# Substitutions in a minibinder against an MmcQ/YjbR family protein

Our target is an MmcQ/YjbR family DNA-binding protein from Gammaproteobacteria.

Here is its sequence: MNRKELINYIKENYNAEPECLWIKYPNYIVFRHNSNSKWFAAIMDVLESKLSDNGSRNMVDVINLKVMPNLTGSLRLKKGVYPAYHMNKEHWISISLSSEFDDNELKSLISESYNLTQ

We start from this 72-residue minibinder: GEIDYALESEEEYDELRQKALKELKKLAIKLKKAGFTPKEFYEIGREVVGKGKVHVEFIMEDALDYFEALNQ

A model of the two together, with the target as the first chain:
Amino acid sequence: MNRKELINYIKENYNAEPECLWIKYPNYIVFRHNSNSKWFAAIMDVLESKLSDNGSRNMVDVINLKVMPNLTGSLRLKKGVYPAYHMNKEHWISISLSSEFDDNELKSLISESYNLTQ
Amino acid sequence: GEIDYALESEEEYDELRQKALKELKKLAIKLKKAGFTPKEFYEIGREVVGKGKVHVEFIMEDALDYFEALNQ
Repeated sequence: MNRKELINYIKENYNAEPECLWIKYPNYIVFRHNSNSKWFAAIMDVLESKLSDNGSRNMVDVINLKVMPNLTGSLRLKKGVYPAYHMNKEHWISISLSSEFDDNELKSLISESYNLTQ
Repeated sequence: GEIDYALESEEEYDELRQKALKELKKLAIKLKKAGFTPKEFYEIGREVVGKGKVHVEFIMEDALDYFEALNQ
């Protein structure tokens, strides 16, 4: 699932509008709960070398999702999953949209992030 | 902001976030006692501590968790 497909999926399934909070980072988008303003997803373009020591100089899209803290270690062993870029690495992960990460697993993790941030 | 251009590593960015989180926790205690909602704390914290800086925006989720856990 690419960036555009993912944004549309979240809009349709969570009744949430993407927000661009920073003029200097026009590709940084957040989705938040209307009730409490908490973020449940953030989508960014990131230099792959910022995600891992062996990363390329290519820009990749990532989604940051909140997860149970006891699962971050195991989730980060999966291909395309990293310690959260710019967020608390105990509670958040980054998933590369350039990876072949399973779409159904991604949708499940979005649902978990939504539930954890209510 | 200006910090985003100067940072060379995620570790340096994490240090700045933790310093901001410490200030946000102090603010959270005051605002919770004063009866502010999570949404009000969020907007005030971004303005007073963050002043538009990206590292604060990303740490606001931890600050909100702390705010909501007060008096739990």

The site on the target is made mostly of loops. It includes the aromatic residues W22, Y25, Y28 and W39, a loop running from A84 to K89, and the lysines K38 and K66.

Every structure and every verdict on binding here comes from computation rather than experiment. We build each variant on the best design so far, which I call the template, and compare the two.

## D65A

We begin in the binder's third helix, where D65 forms salt bridges with target K38 and K66. The D65A substitution decreases predicted affinity, and the starting design remains our template.

The model cannot place this variant with confidence. Alanine has no charge to offer the lysines, which is the likely problem.

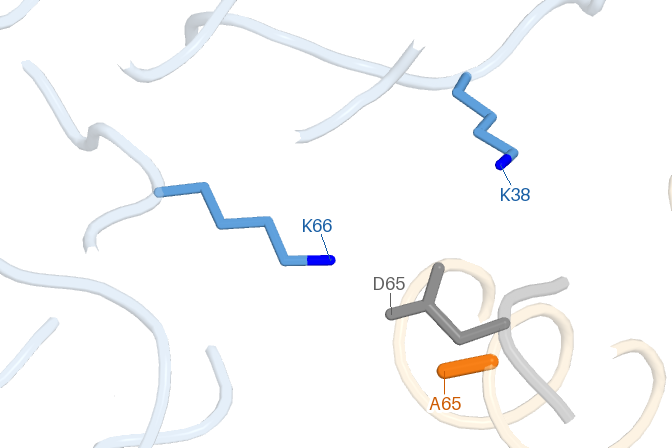
D65A beside target K38 and K66, with the old side chain gray, the new one orange and the target's residues blue. The close-ups each come from a single predicted structure, whose polar contacts are dashed; some don't hold up in repeat predictions, and the text doesn't count them.

## E57D and E68D

Now we shorten two acids on that helix. E57 rests against target W22 and W39, while E68 pairs with target K38. Per the model, the pair probably enhances recognition, and both substitutions enter the template.

D57 keeps its packing and adds a hydrogen bond to target W22, and D68 retains the salt bridge, although binder Y42 stops packing against target R32. A shorter side chain may fit better beside the tryptophans, but we cannot credit either substitution alone.

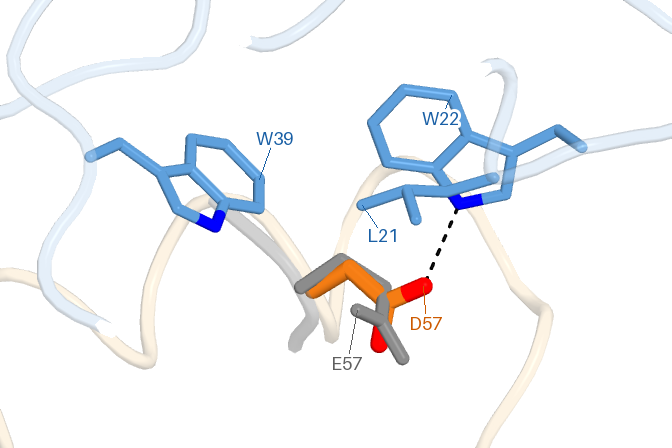
E57D with target L21, W22 and W39.

## E10K

In the binder's first helix, E10 lies against target Y85 and H86, hydrogen-bonds to the backbone and side chain of H86, and forms a salt bridge with K89. With E10K, the binder is predicted to bind more weakly than the template.

K10 finds no lasting partner, though binder Y13 gains a hydrogen bond to target H86. Lysine cannot accept hydrogen bonds as glutamate does, and target K89 probably repels it. We keep E10.

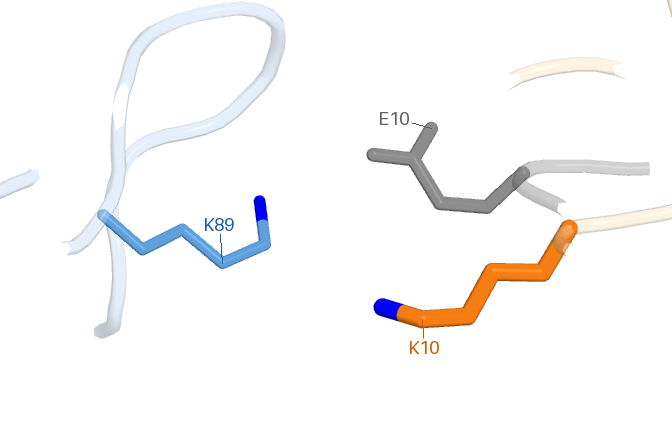
E10K near target K89, with the old binder laid onto the new pose.

## Y5R and E10K

Here the same charge reversal beside target H86 and K89 comes with Y5R, at a binder loop position that has no steady contact. The result is a looser binder than the template, by prediction.

No reliable pose emerges. Arginine evidently does not make up for the missing glutamate, and we keep neither substitution.

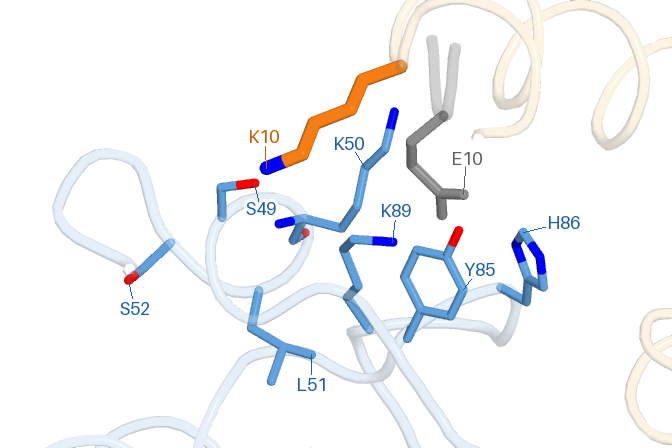
E10K overlaid on the template's pose, near target residues including K50, Y85, H86 and K89.

## Y13F

Binder Y13, in the first helix, leans on target H86. Removing its hydroxyl with Y13F increases predicted affinity, so F13 joins the template.

The ring still meets H86, while binder E61 loses its hydrogen bond to the backbone of target W39. The hydroxyl seems dispensable, but the contacts do not explain the gain.

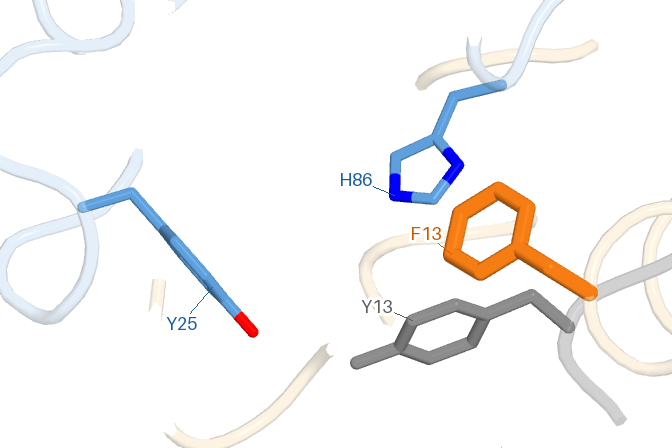
Y13F with target Y25 and H86.

## D62N and D68K

Back on the third helix, binder D62 touches and hydrogen-bonds to target N88, and D68 pairs with target K38. According to the model, D62N with D68K probably impairs recognition severely. The template stands.

There is no dependable pose to inspect. I suspect the cost lies in removing negative charge and putting a lysine opposite K38, though we cannot separate the two substitutions.

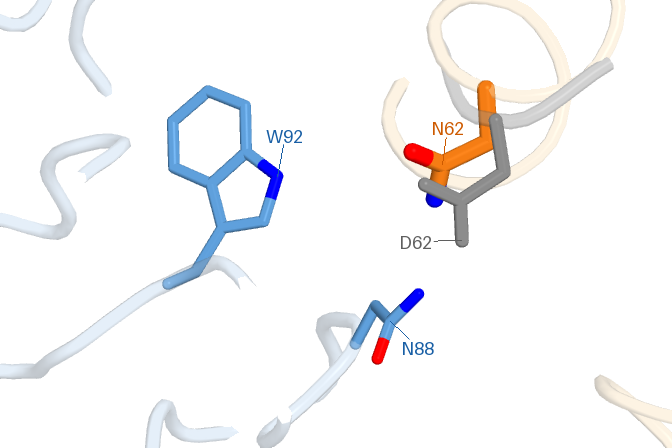
D62N overlaid on the template's pose, with target N88 and W92.

## R17F

R17, in the binder's first helix, packs against target H86 and M87 and hydrogen-bonds to their backbones, while sitting near the like charge of target K89. We evaluate R17F, and it is expected to bind more weakly than the template.

F17 touches target M87 and N88, and contacts elsewhere shift both ways. Its ring cannot make those backbone hydrogen bonds, which probably outweighs any relief from repulsion. R17 stays.

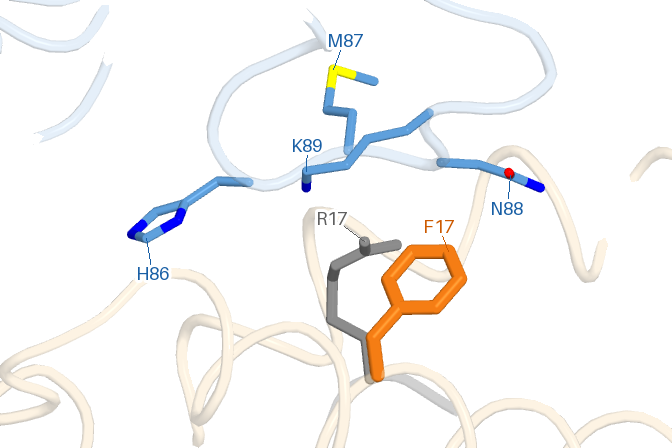
R17F with target H86, M87, N88 and K89.

## E61P

Next comes a proline in the third helix. It replaces binder E61, which contacts target K38 and W92 and forms a salt bridge with K66. This variant is modelled as a tighter binder than the template, and takes its place.

P61 settles against target W39 and M87. Binder E43 gains a salt bridge with target R32, while binder D57 loses touch with W39. Proline often strains a helix, but an uncharged residue may suit this largely nonpolar spot.

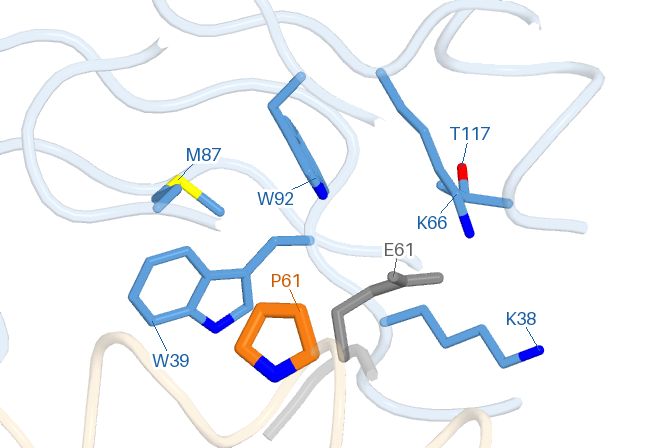
E61P among target K38, W39, K66, M87, W92 and T117.

## E10R and F58A

We know binder E10 from its contacts with target Y85, H86 and K89. F58, on the third helix, nestles among target W22, Y28, W39, M44, H86 and M87. Together, E10R and F58A sharply decrease predicted affinity, and neither is kept.

The variant cannot be placed confidently. Alanine presumably leaves a hydrophobic cavity while arginine faces a like charge, but their shares of the loss are unknown.

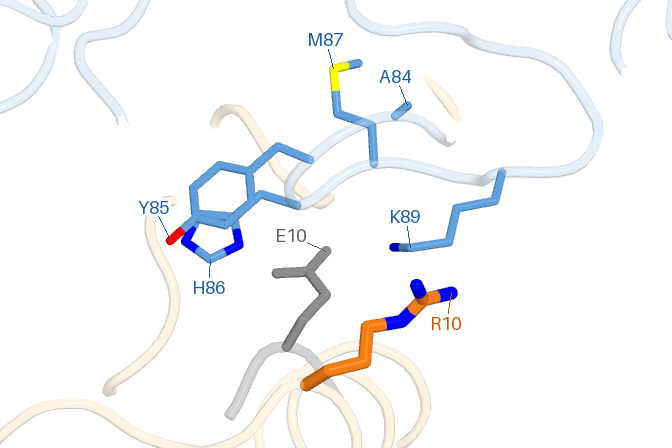
E10R overlaid on the template's pose, with target A84, Y85, H86, M87 and K89.

## S9W and F13Q

Binder S9 is a loop residue with no regular partner, and F13 rests on target H86. Per the model, S9W with F13Q probably impairs recognition, so the template is unchanged.

Neither new residue holds a contact. Binder V54 gains target Y28, but binder D4, E8 and D14 lose their polar links to target Y25, K50 and K89, respectively. Losing the ring may loosen this region, though the bulky tryptophan could contribute.

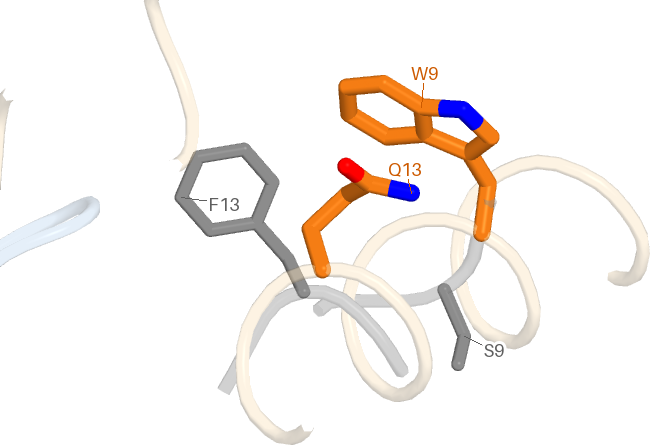
S9W and F13Q, with the old binder laid onto the new pose.

## R46Y

In the binder's second helix, R46 only grazes target L21. The R46Y variant is computed to bind more weakly than the template, and we set it aside.

Y46 makes no steady contact. Binder D57 regains target W39, but binder Y42 loses its packing against target R32 and S37, and binder D4 its hydrogen bond to target Y25. The cost may therefore be indirect.

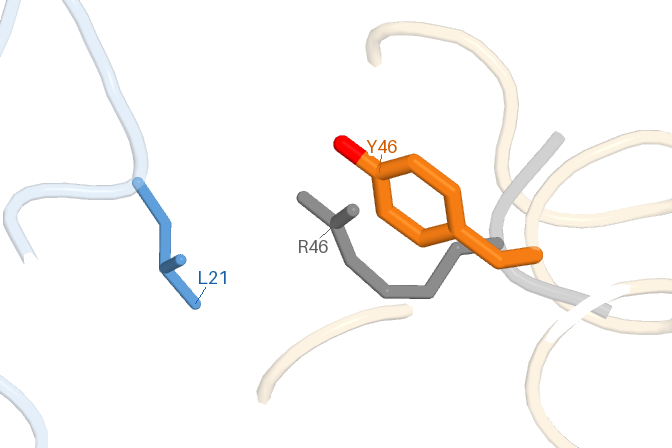
R46Y with target L21.

## E10L and R17D

These substitutions replace two first-helix residues that hydrogen-bond to the target loop around H86. The prediction is a looser binder than the template, so both original residues stay.

Neither L10 nor D17 engages the target steadily. Binder F13 also leaves H86, and binder E8 loses its backbone hydrogen bond to target K50. Those polar side chains probably help hold their neighbors in place.

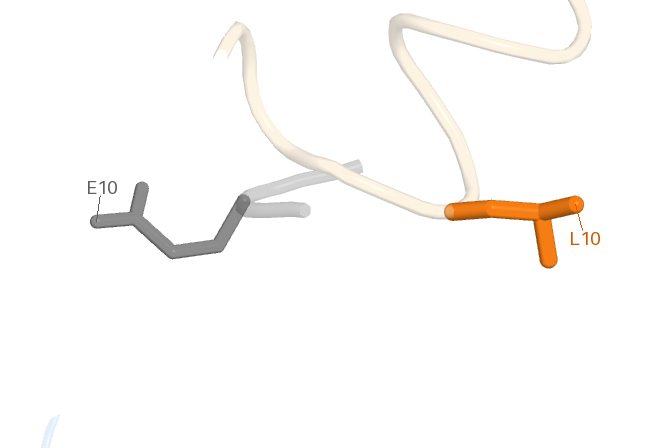
E10L, with the old binder laid onto the new pose.

## D68M

Now we change binder D68 alone, replacing the partner of target K38 with methionine. The substitution decreases predicted affinity, and we retain D68.

M68 lies against target N36 and K38, but the salt bridge is gone. Complementary charge seems to be worth more here than added packing.

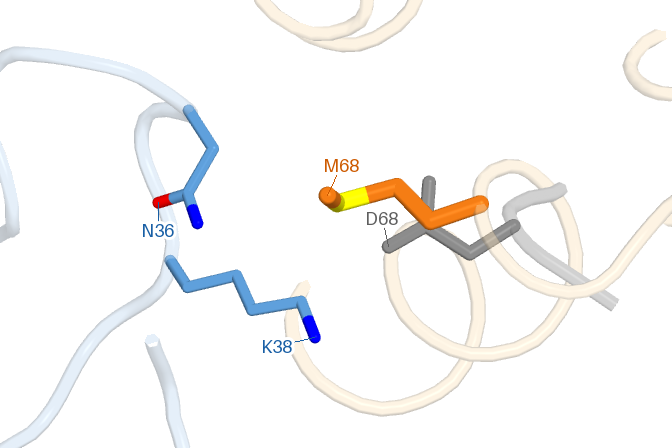
D68M with target N36 and K38.

## V54M

Binder V54, in the third helix, touches target W22 and Y25. The model says V54M probably enhances recognition, and we carry it forward.

M54 keeps those contacts and reaches target Y28, plausibly because a longer, flexible side chain fits among the rings. Elsewhere, binder K39 gains a hydrogen bond to the backbone of target N34, and binder D57 and P61 pick up target W39 and W92, respectively. Binder D4 and E43 lose polar contacts.

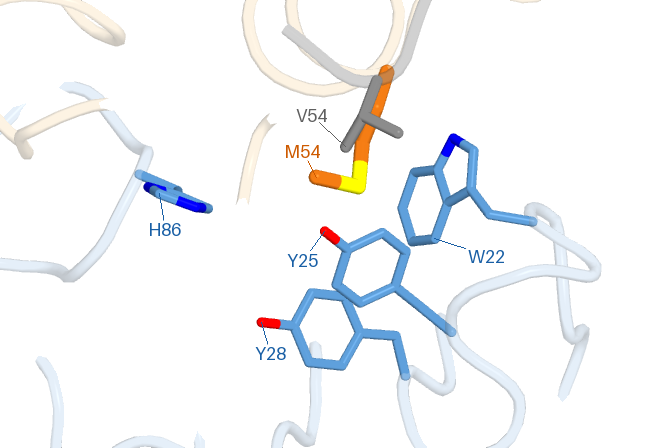
V54M with target W22, Y25, Y28 and H86.

## E43K and P61Q

Binder E43, in the second helix, now only brushes target R32, while P61 sits against target W39, M87 and W92. With E43K and P61Q, the binder is predicted to bind about as strongly as the template, which we keep.

K43 has no stable partner. Q61 still packs against W39 and M87 and adds a hydrogen bond to the W39 backbone. Proline may thus be just one acceptable uncharged residue here, although the two substitutions could offset each other.

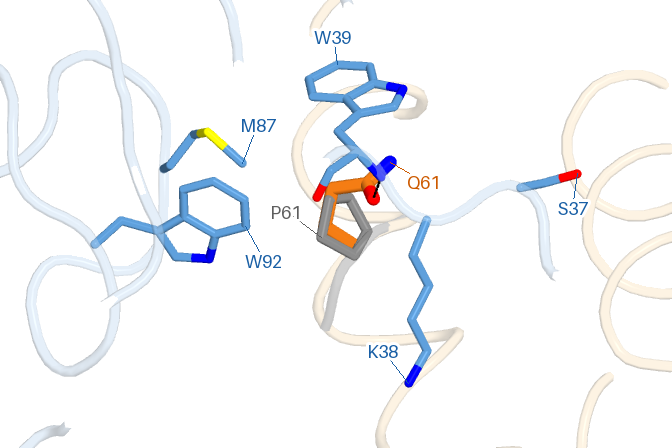
P61Q with target S37, K38, W39, M87 and W92.

## D57F

Binder D57 hydrogen-bonds to target W22 and contacts both W22 and W39. Put phenylalanine there, and the modelled result is a looser binder than the template. We keep D57.

F57 touches both tryptophans and target L21, but loses the hydrogen bond. Despite its aromatic neighbors, this position may be poorly suited to a bulky, nonpolar ring.

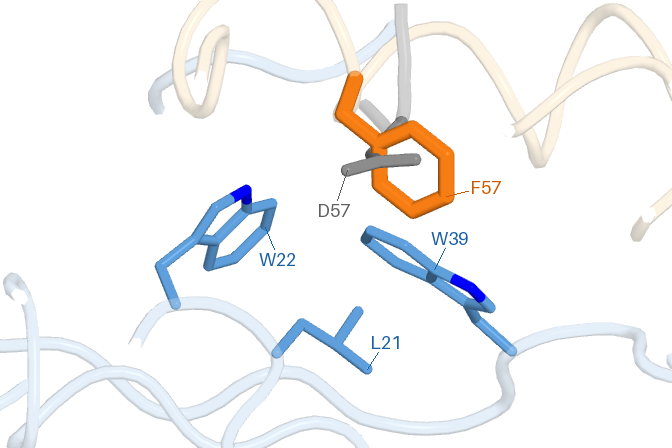
D57F with target L21, W22 and W39.

## D57T

At the same position beside target W22 and W39, we now try threonine. D57T leaves predicted affinity essentially unaltered, and the template stands.

T57 contacts both tryptophans without the hydrogen bond. That bond therefore seems optional, and a small polar side chain better explains what we have seen at this position.

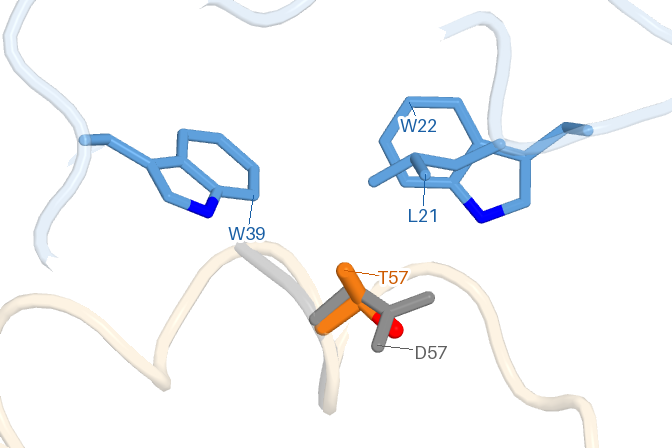
D57T with target L21, W22 and W39.

## E8L and I59A

Binder E8, in a loop, makes a backbone hydrogen bond to target K50, while I59, in the third helix, has no persistent target contact. Per the model, E8L with I59A probably enhances recognition, and this becomes the template.

L8 preserves the backbone bond, and A59 remains without a partner. Binder Y5 gains target Y25, while binder F58 loses target Y28. These shifts neither explain the gain nor tell us which substitution matters.

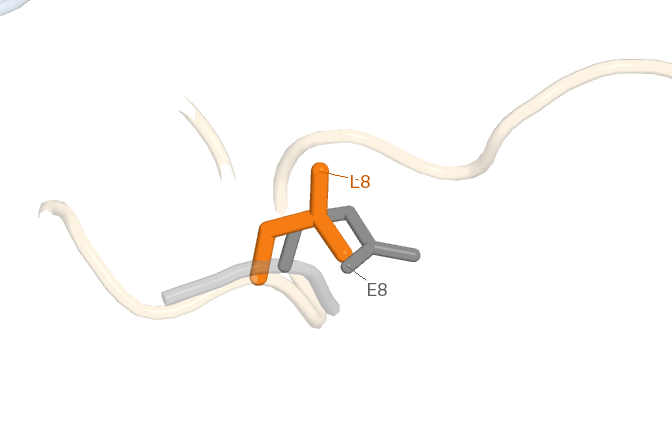
A close-up of E8L in the binder.

## What this target wants from a binder

That last variant is our best overall. It carries E8L, Y13F, V54M, E57D, I59A, E61P and E68D, and it ranks far above the start, with a confidently predicted interface.

Here is its sequence: GEIDYALLSEEEFDELRQKALKELKKLAIKLKKAGFTPKEFYEIGREVVGKGKMHVDFAMPDALDYFDALNQ

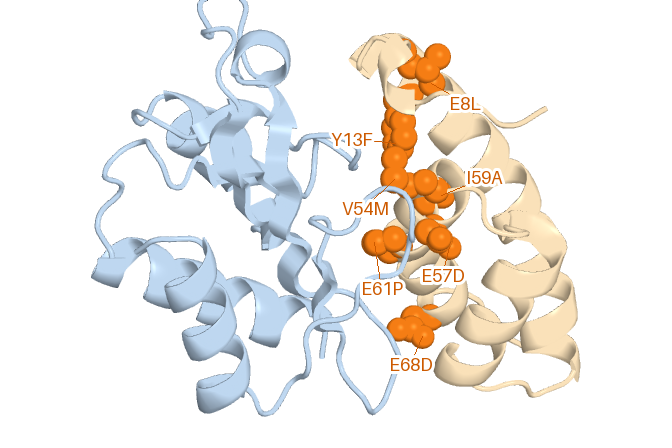
The whole final complex, with the target pale blue, the binder pale orange and the side chains that differ from the start as orange spheres.

So what do the predictions favor? On the binder's third helix, they favor hydrophobic M54 and F58 against the target's aromatic residues, a small polar residue at 57, and an uncharged one, such as proline, at 61. Further along, they favor acids, with D62 meeting target N88, D65 meeting target K38 and K66, and D68 also meeting K38.

On the first helix, they favor E10 and R17 for hydrogen bonds to the target's H86 loop, with phenylalanine at 13 between them. Binder D14 adds a salt bridge to target K89, and from the second helix Y42 contacts target R32, S37 and W39.

The predictions argue against removing the negative charge opposite target K38, K66 and K89, and against large aromatic residues at binder positions 17, 46 and 57. Giving up the rings at 13 and 58 also looks costly, though that evidence comes only from paired substitutions.